# A nanobody against a single-stranded DNA-binding protein

The target was a single-stranded DNA-binding protein from a Deltaproteobacteria bacterium.

Target sequence: MNRVFMTGKVEAKPQIVYTPRGDKFMLFPLRVGEGDFLIDVECQGDPSVPYPDAAPGRSVMVSGMLIRKKLRSREIVKLKAHKIFWMEE

Starting nanobody, numbered sequentially along the chain: QVQLVESGGGSVQAGGSLRLSCAASGNIDSIYTMGWFRQAPGKEREGVAALLLVDGSAYYADSVKGRFTVSLDNAKNTVYLQMNSLKPEDTALYYCAAITSSSSIPALLKPSYAYWGQGTQVTVSA

Structure prediction before any mutation:
């Protein structure tokens, strides 16, 4: 099982982007509170559901899984979000 | 230290195609993401496309999806932006940029990019 729950703050304004196949994603860096580190969050969207316009500093909890990708000396870890809980500011 | 040099800009009629090149040199093994940005007169610089080098994932802005393709030639350390079905609103100065942090946001966020080229002009006439 690969399931994590992380709370933190949006470090930079989320961006809506598209893959070559036309899949819609929301991407943003999450600053995780207890560990004080950044992790890239990617959330594949339903095209019929609008994403909230979150400002940097917005508190969130993200449920999802960690994905490690490695090529030679390059290594990244992404948080592939299943659900994002936008907290009240 | 990373140096980026763009080329391939020019003038083309609407509906035409251009391919931009971005040659990377220096500490290229530190690059996690290559991105393309553009800036039209009087507008903010905006992200167009990004390529995550670790797995080849590509992401595009809504305004160019389905028309632009980013790709990499590892042997030449060169990233390309193939621009098809060009429109007059694609007219801009196009910049190549690189992220060298493992906290890579393959997003089209300008502040994430540490290294920038000088830009190459693309002009699309009606």
């Amino acid at each position: 099982m690969n399931r994590v729950f992380m709370t933190g703050k949006v470090e930079a304004k989320p961006q809506i982007v598209y893959t070559p196949r036309g899949d819609k994603f929301m991407l943003f860096p999450l600053r995780v509170g207890e560990g004080d580190f950044l992790i890239d969050v990617e959330c594949q969207g339903d095209p019929s559901v609008p994403y909230p316009d979150a400002a940097p500093g917005r508190s969130v909890m993200v449920s999802g899984m960690l994905i490690r990708k490695k090529l030679r000396s390059r290594e990244i870890v992404k948080l592939k979000a299943h659900k994002i809980f936008w907290m009240e500011e | 230290q990373v140096q980026l040099v763009e080329s391939g800009g020019g003038s083309v009629q609407a509906g035409g195609s251009l391919r931009l090149s971005c040659a990377a040199s220096g500490n290229i093994d530190s690059i996690y993401t290559m991105g393309w940005f553009r800036q039209a007169p009087g507008k903010e610089r905006e992200g167009v496309a990004a390529l995550l080098l670790v797995d080849g994932s590509a992401y595009y802005a809504d305004s160019v999806k389905g028309r632009f393709t980013v790709s990499l030639d590892n042997a030449k350390n060169t990233v390309y932006l193939q621009m098809n079905s060009l429109k007059p609103e694609d007219t801009a100065l196009y910049y190549c940029a690189a992220i060298t942090s493992s906290s890579s946001i393959p997003a089209l966020l300008k502040p994430s990019y540490a290294y920038w080229g000088q830009g190459t002009q693309v002009t699309v006439s009606a």

Binding was never measured, and every structure and outcome described here was computed.

## The edges of CDR3 and CDR2

Trial 1 introduced S103N, which was predicted to be tolerated, with no real change from the starting baseline. Neither serine nor asparagine at this CDR3 position held a steady contact with the target. The binder's I28 lost its backbone hydrogen bond to target R74 at no evident cost. The mutation was not kept.

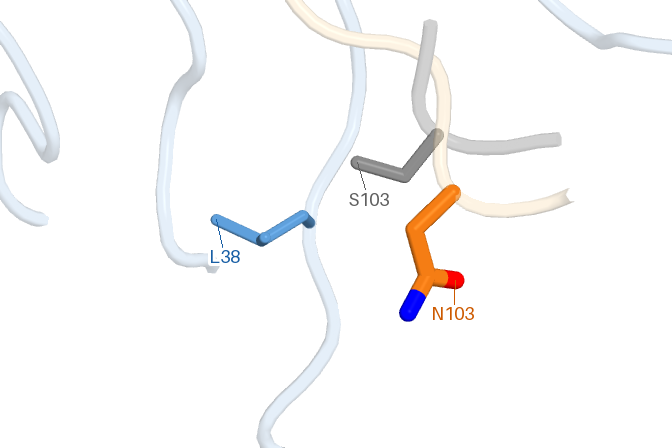
S103N near target L38, with the old side chain in gray, the new one in orange and the target in blue. These views use one predicted model apiece and draw its polar contacts as dashes; the discussion ignores those that don't recur across predictions.

In trial 2, L53I in CDR2 was predicted to be advantageous and became the baseline. Both isomers only grazed target L71 and R74, and the binder lost the I28 hydrogen bond to R74 and the salt bridge from D55 to target K69. The contacts do not explain the gain, although a β-branched residue may have helped set the loop's shape.

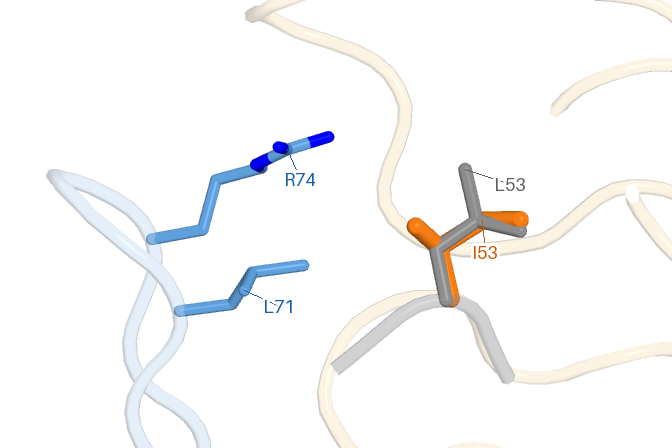
L53I beside target L71 and R74.

## CDR3 along the target's strands

Trial 3 made the same substitution in CDR3, L108I, and the prediction was severely damaging. The leucine had packed against target V17 while its backbone hydrogen-bonded to Q15. With isoleucine, no reliable binding mode emerged. Since hydrophobicity hardly changed, shape was the likelier problem: branching next to the backbone may have crowded this close approach.

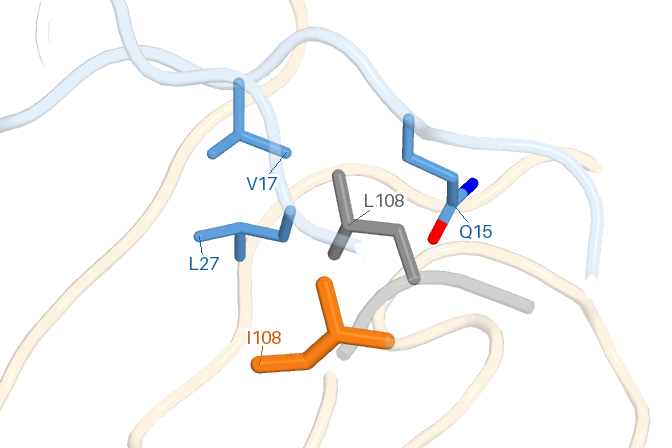
L108I with target Q15, V17 and L27.

S103V/S104D/I105A, in trial 4, was predicted to be highly damaging. The binder's I105 had rested on target F28, P29 and D40, while both serines lay at the fringe of D40. The variant could not be placed with confidence. Alanine removed nonpolar bulk and aspartate brought a like charge toward D40, but the three mutations could not be judged separately.

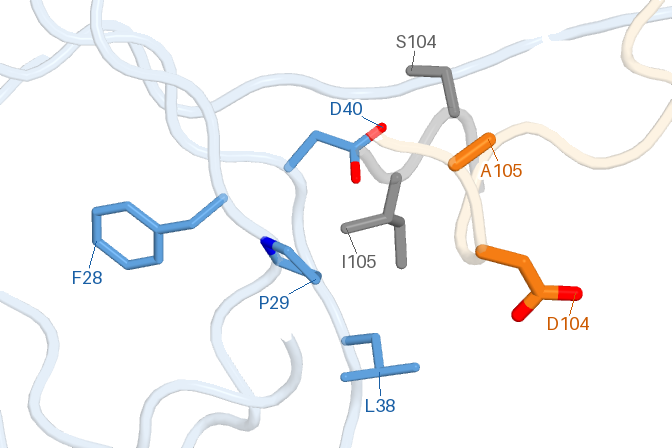
I105A and S104D with target F28, P29, L38 and D40.

Trial 5 repeated S103N on the L53I baseline, and the predicted effect was neutral. Serine had brushed target L38 and D40, and asparagine brushed only L38. So peripheral a residue apparently had little to gain or lose, and the baseline stood.

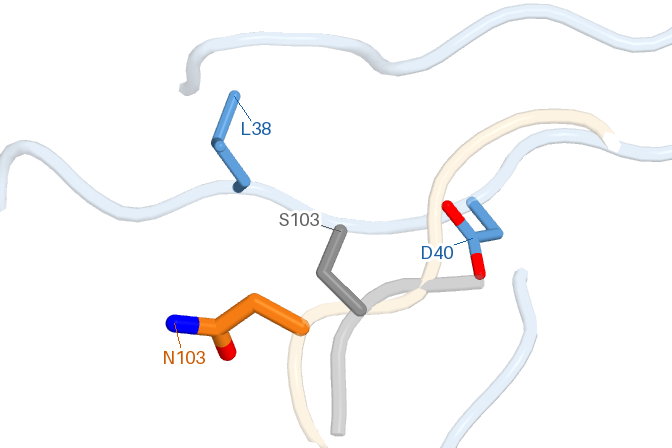
S103N near target L38 and D40.

For I105F, in trial 6, the prediction was that it would be tolerated without improving anything. The isoleucine's packing on target F28, P29 and D40 gave way to a glancing contact between phenylalanine and D40. That particular packing therefore seemed dispensable. The mutation was not adopted.

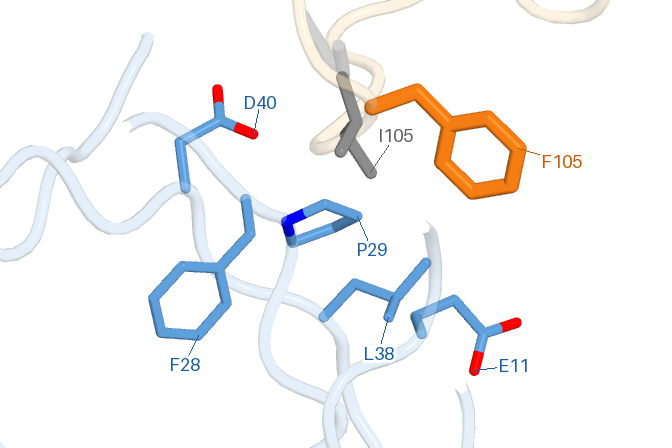
I105F with target F28, P29, L38 and D40.

Trial 7 shortened a CDR3 side chain with L109V, which was predicted to be tolerated. Valine lay against target Q15 as leucine had, although the binder's I105 slipped off P29. The smaller aliphatic group evidently sufficed but offered no gain, so leucine stayed.

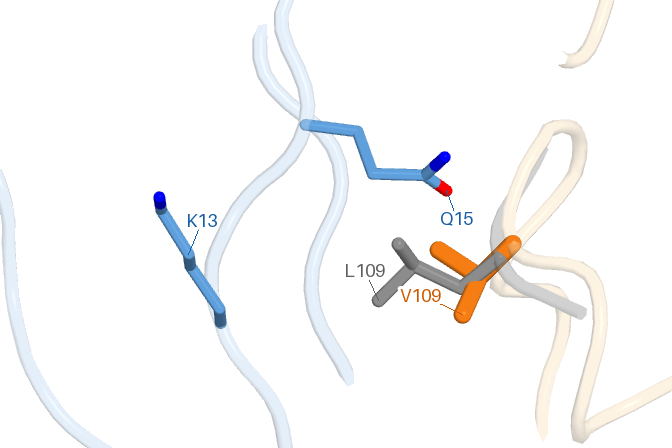
L109V beside target K13 and Q15.

## The CDR2 strand and the middle of CDR3

Y59H, the CDR2 mutation of trial 8, was predicted to be severely damaging. The tyrosine had covered target V17, T19 and L27 and formed a hydrogen bond with E42, whereas the histidine variant had no dependable pose. Being shorter and more polar, histidine probably could not both cover that largely nonpolar patch and reach the carboxylate.

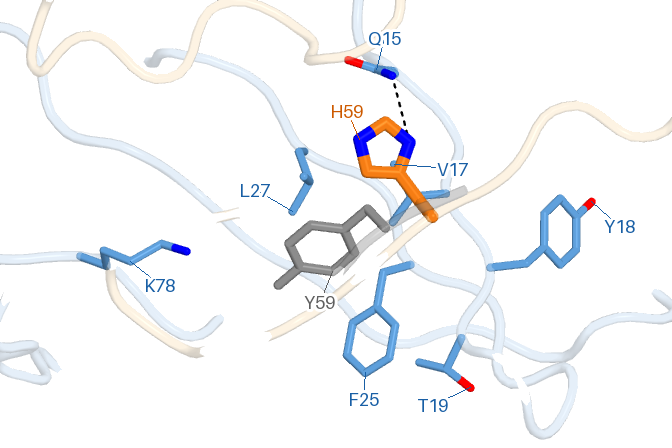
Y59H with target V17, T19, F25 and L27.

In trial 9, P106F was predicted to be tolerated, leaving the baseline unchanged. Proline had sat against target A12 and Q15, while phenylalanine lay on L27, D40 and K78. The binder's I105 traded target P29 for I76, and L109 picked up P29. CDR3 appeared able to rearrange around a large ring with no net benefit.

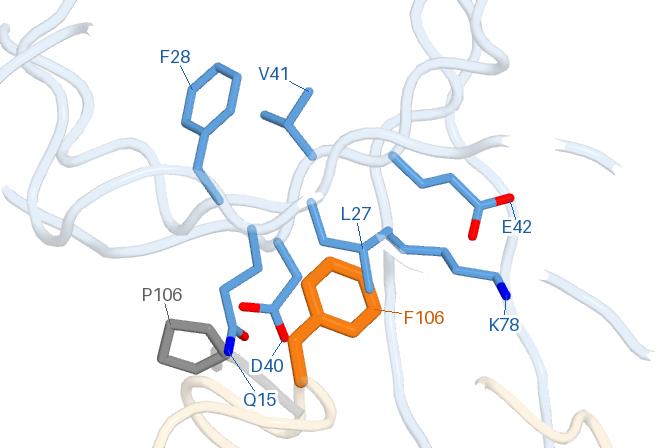
P106F with target Q15, L27, D40 and K78.

## The ends of CDR2

Trial 10 tested L52D, and the predicted effect was very damaging. The leucine had made only marginal contact with target K78. An aspartate might have paired with that lysine, yet no credible complex was obtained. Lost target contact could hardly account for this, which suggested that leucine supported the binder's own loops.

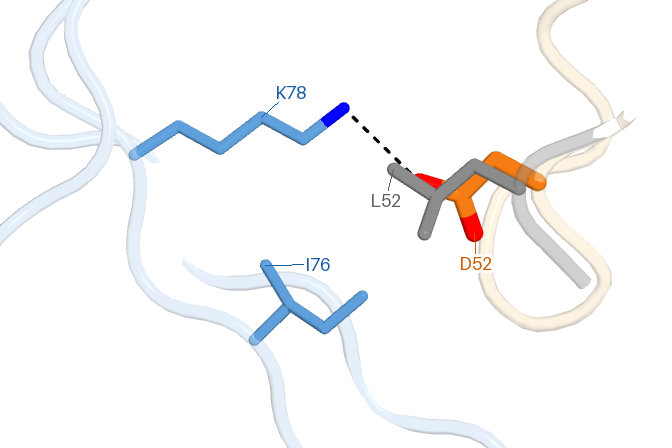
L52D near target I76 and K78.

L52T followed in trial 11 and was predicted to be severely damaging too. This variant also lacked a reliable pose, although threonine is uncharged and the leucine had scarcely met target K78. Taken together, the two substitutions pointed to a need for nonpolar bulk at 52. Neither was kept.

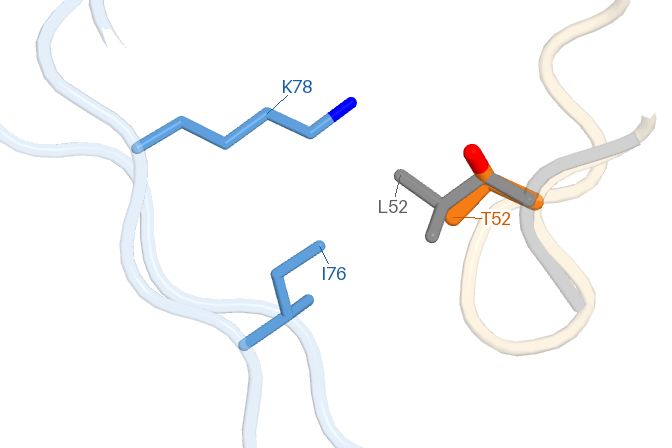
L52T near target I76 and K78.

Trial 12 brought A58I, which was predicted to be advantageous and joined L53I in the baseline. Like alanine, isoleucine packed against target P20, presumably covering more of the proline ring. The neighbouring Y59 gained contact with target F25, while I105 left P29. A more complete hydrophobic patch around binder 58 and 59 was a plausible reason for the gain.

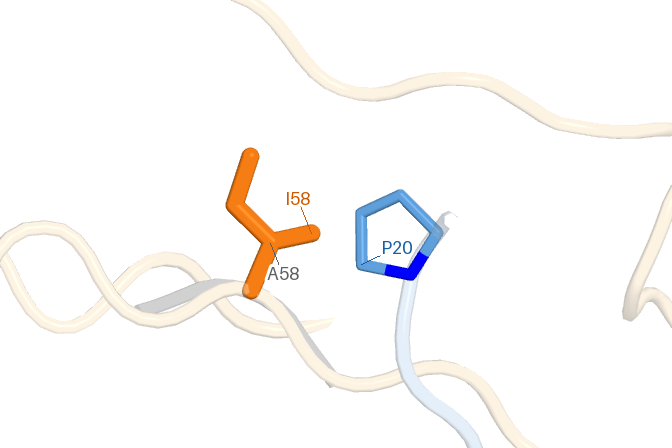
A58I against target P20.

## The loops facing Q15, D40 and R74

Trial 13 combined S104D/A107G/L108H and was predicted to be highly damaging. Of the original residues, L108 had been the most engaged, with target Q15 and V17. S104 had skimmed P29 and D40, and A107 had skimmed Q15 and L27. The variant found no convincing placement. Losing L108 was a reasonable suspect given trial 3, but the added charge or the flexible glycine could also have contributed.

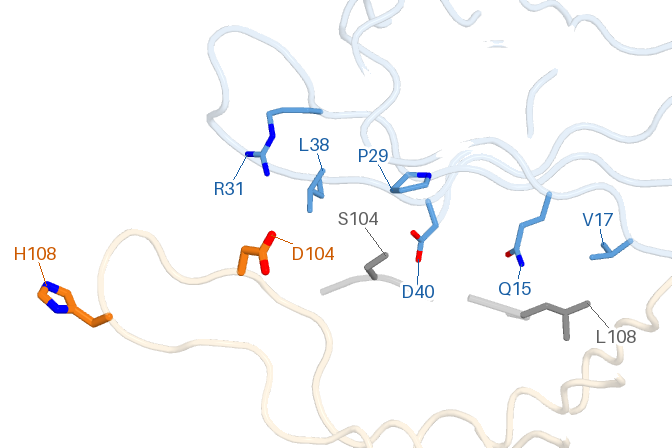
L108H and S104D, laid onto the earlier design's pose, with target Q15, V17, P29 and D40.

In trial 14, I53F was predicted to be damaging, and isoleucine was retained. Phenylalanine barely reached target L71 and R74, just as isoleucine had, so the contacts gave no explanation. With isoleucine now preferred over both leucine and phenylalanine, the position seemed to favor a compact, β-branched shape.

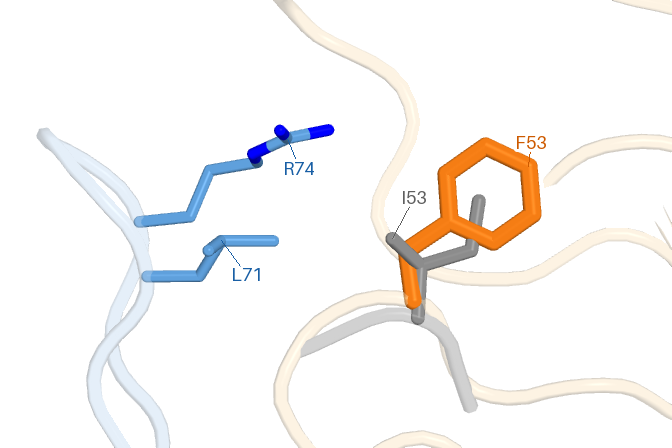
I53F beside target L71 and R74.

S103K/P106G/L109I, in trial 15, was predicted to be tolerated and was not carried forward. Lysine grazed target I39 as well as L38, and glycine gave up the proline's packing on P29, only brushing D40. Isoleucine at 109 extended the leucine's contact with A12 to Q15 and P29. The binder's I105 gained target K78, but L108 lost its hydrogen bond to Q15. These gains and losses may have cancelled.

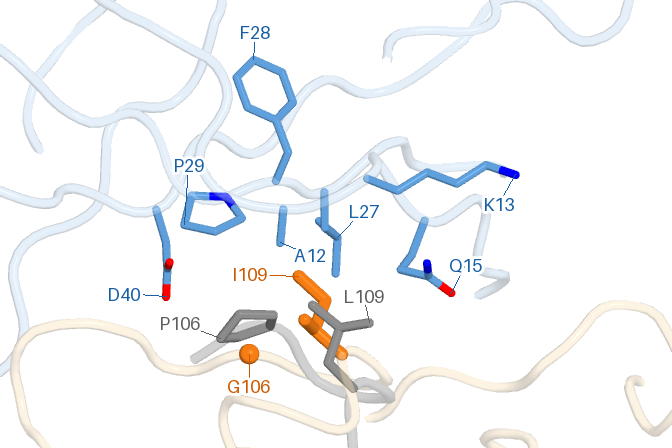
L109I and P106G with target A12, Q15, P29 and D40.

Trial 16 combined S103N/I105F/L109R, which was predicted to be advantageous and became the baseline. Phenylalanine kept the isoleucine's backbone hydrogen bond and packing with target D40 and spread across L27, F28, V41 and E42. Where leucine had rested on A12, arginine lay along K13 and Q15 and hydrogen-bonded to the backbone of K13 and P14. N103 stayed peripheral, near L38, I39 and D40. S103N and I105F had each been neutral on earlier baselines, but L109R was never tested alone, so the credit belonged to the combination.

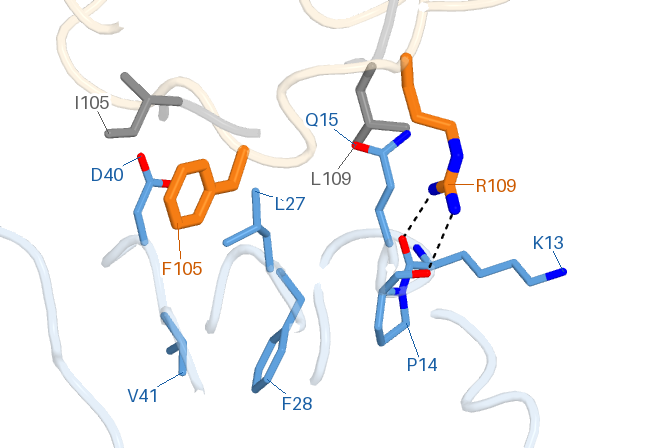
I105F and L109R with target K13, P14, Q15, L27, F28, D40 and V41.

For trial 17, D29G/L52M/L108D, the prediction was severely damaging. In CDR1, D29 had only grazed target R74, and L52 had no steady target contact, whereas L108 had packed on Q15 and V17 and hydrogen-bonded to Q15. No trustworthy pose remained. A carboxylate would suit V17 poorly, but position 52 had also been sensitive, and no single mutation could be blamed.

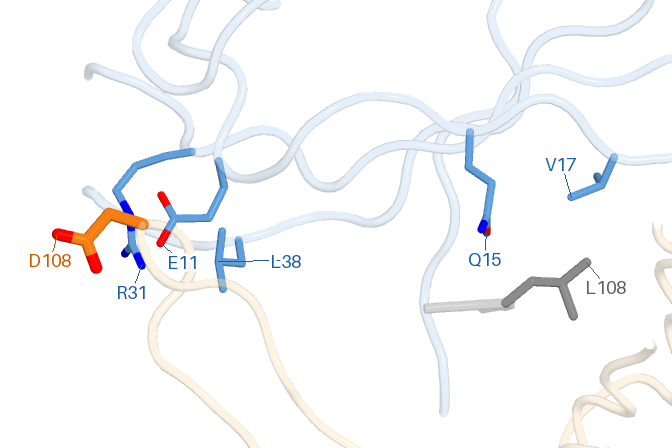
L108D, laid onto the earlier design's pose, with target Q15 and V17.

Trial 18 made the conservative mutation R109K, which was predicted to be severely damaging. Arginine had packed on target K13 and Q15 and bonded to the backbone of K13 and P14, while the lysine variant could not be confidently placed. Lysine keeps the charge but lacks the flat guanidinium group that suits backbone carbonyls. That was at best a partial explanation, since leucine and valine had served on earlier baselines without such bonds.

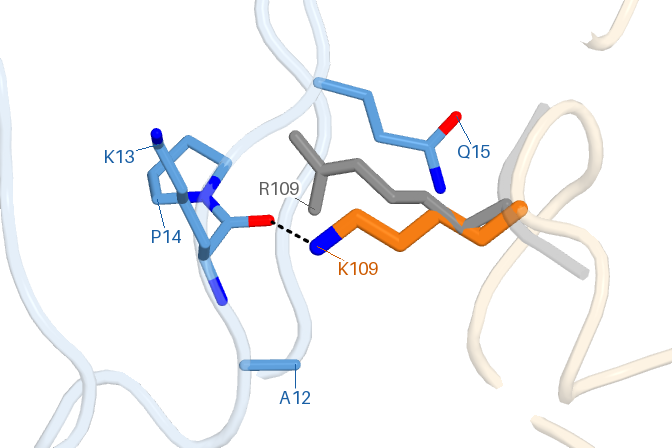
R109K with target K13, P14 and Q15.

## The interface as a whole

The best design came from trial 16 and carried L53I/A58I/S103N/I105F/L109R. It was predicted to be far better than the starting nanobody, with a confidently modelled interface.

Its sequence: QVQLVESGGGSVQAGGSLRLSCAASGNIDSIYTMGWFRQAPGKEREGVAALLIVDGSIYYADSVKGRFTVSLDNAKNTVYLQMNSLKPEDTALYYCAAITSSNSFPALRKPSYAYWGQGTQVTVSA

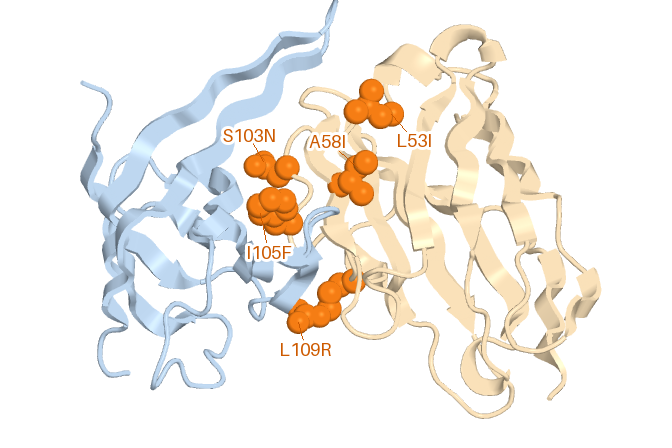
The final complex, with the target in pale blue, the binder in pale orange and the side chains that differ from the start as orange spheres.

The predictions favored a binder that covers the target's exposed strands with well-fitted nonpolar side chains and backbone hydrogen bonds. In and just after CDR2, that meant tyrosine at 59 to span target V17 and L27 and reach E42, isoleucine at 58 against P20, and the Y60 backbone paired with target Y18. The binder's Y32, V54 and D55 engaged the target's stretch from K69 to K78, but were never varied.

In CDR3, the predictions favored leucine at 108 against target Q15 and V17. They also favored, as a set with N103, an aromatic ring at 105 over L27, F28 and D40 to E42 and arginine at 109 against the K13 and P14 backbone. Positions 103 and 106 accepted varied side chains. Despite little target contact, leucine was preferred at 52 and isoleucine at 53.

The changes to avoid were small polar residues at 52, phenylalanine at 53, histidine at 59, any of the tested replacements for L108, and lysine in place of R109. Aspartate at 104, near target D40, was suspect, though tested only in combinations. At 108 and 109, even a close chemical relative could be a poor substitute.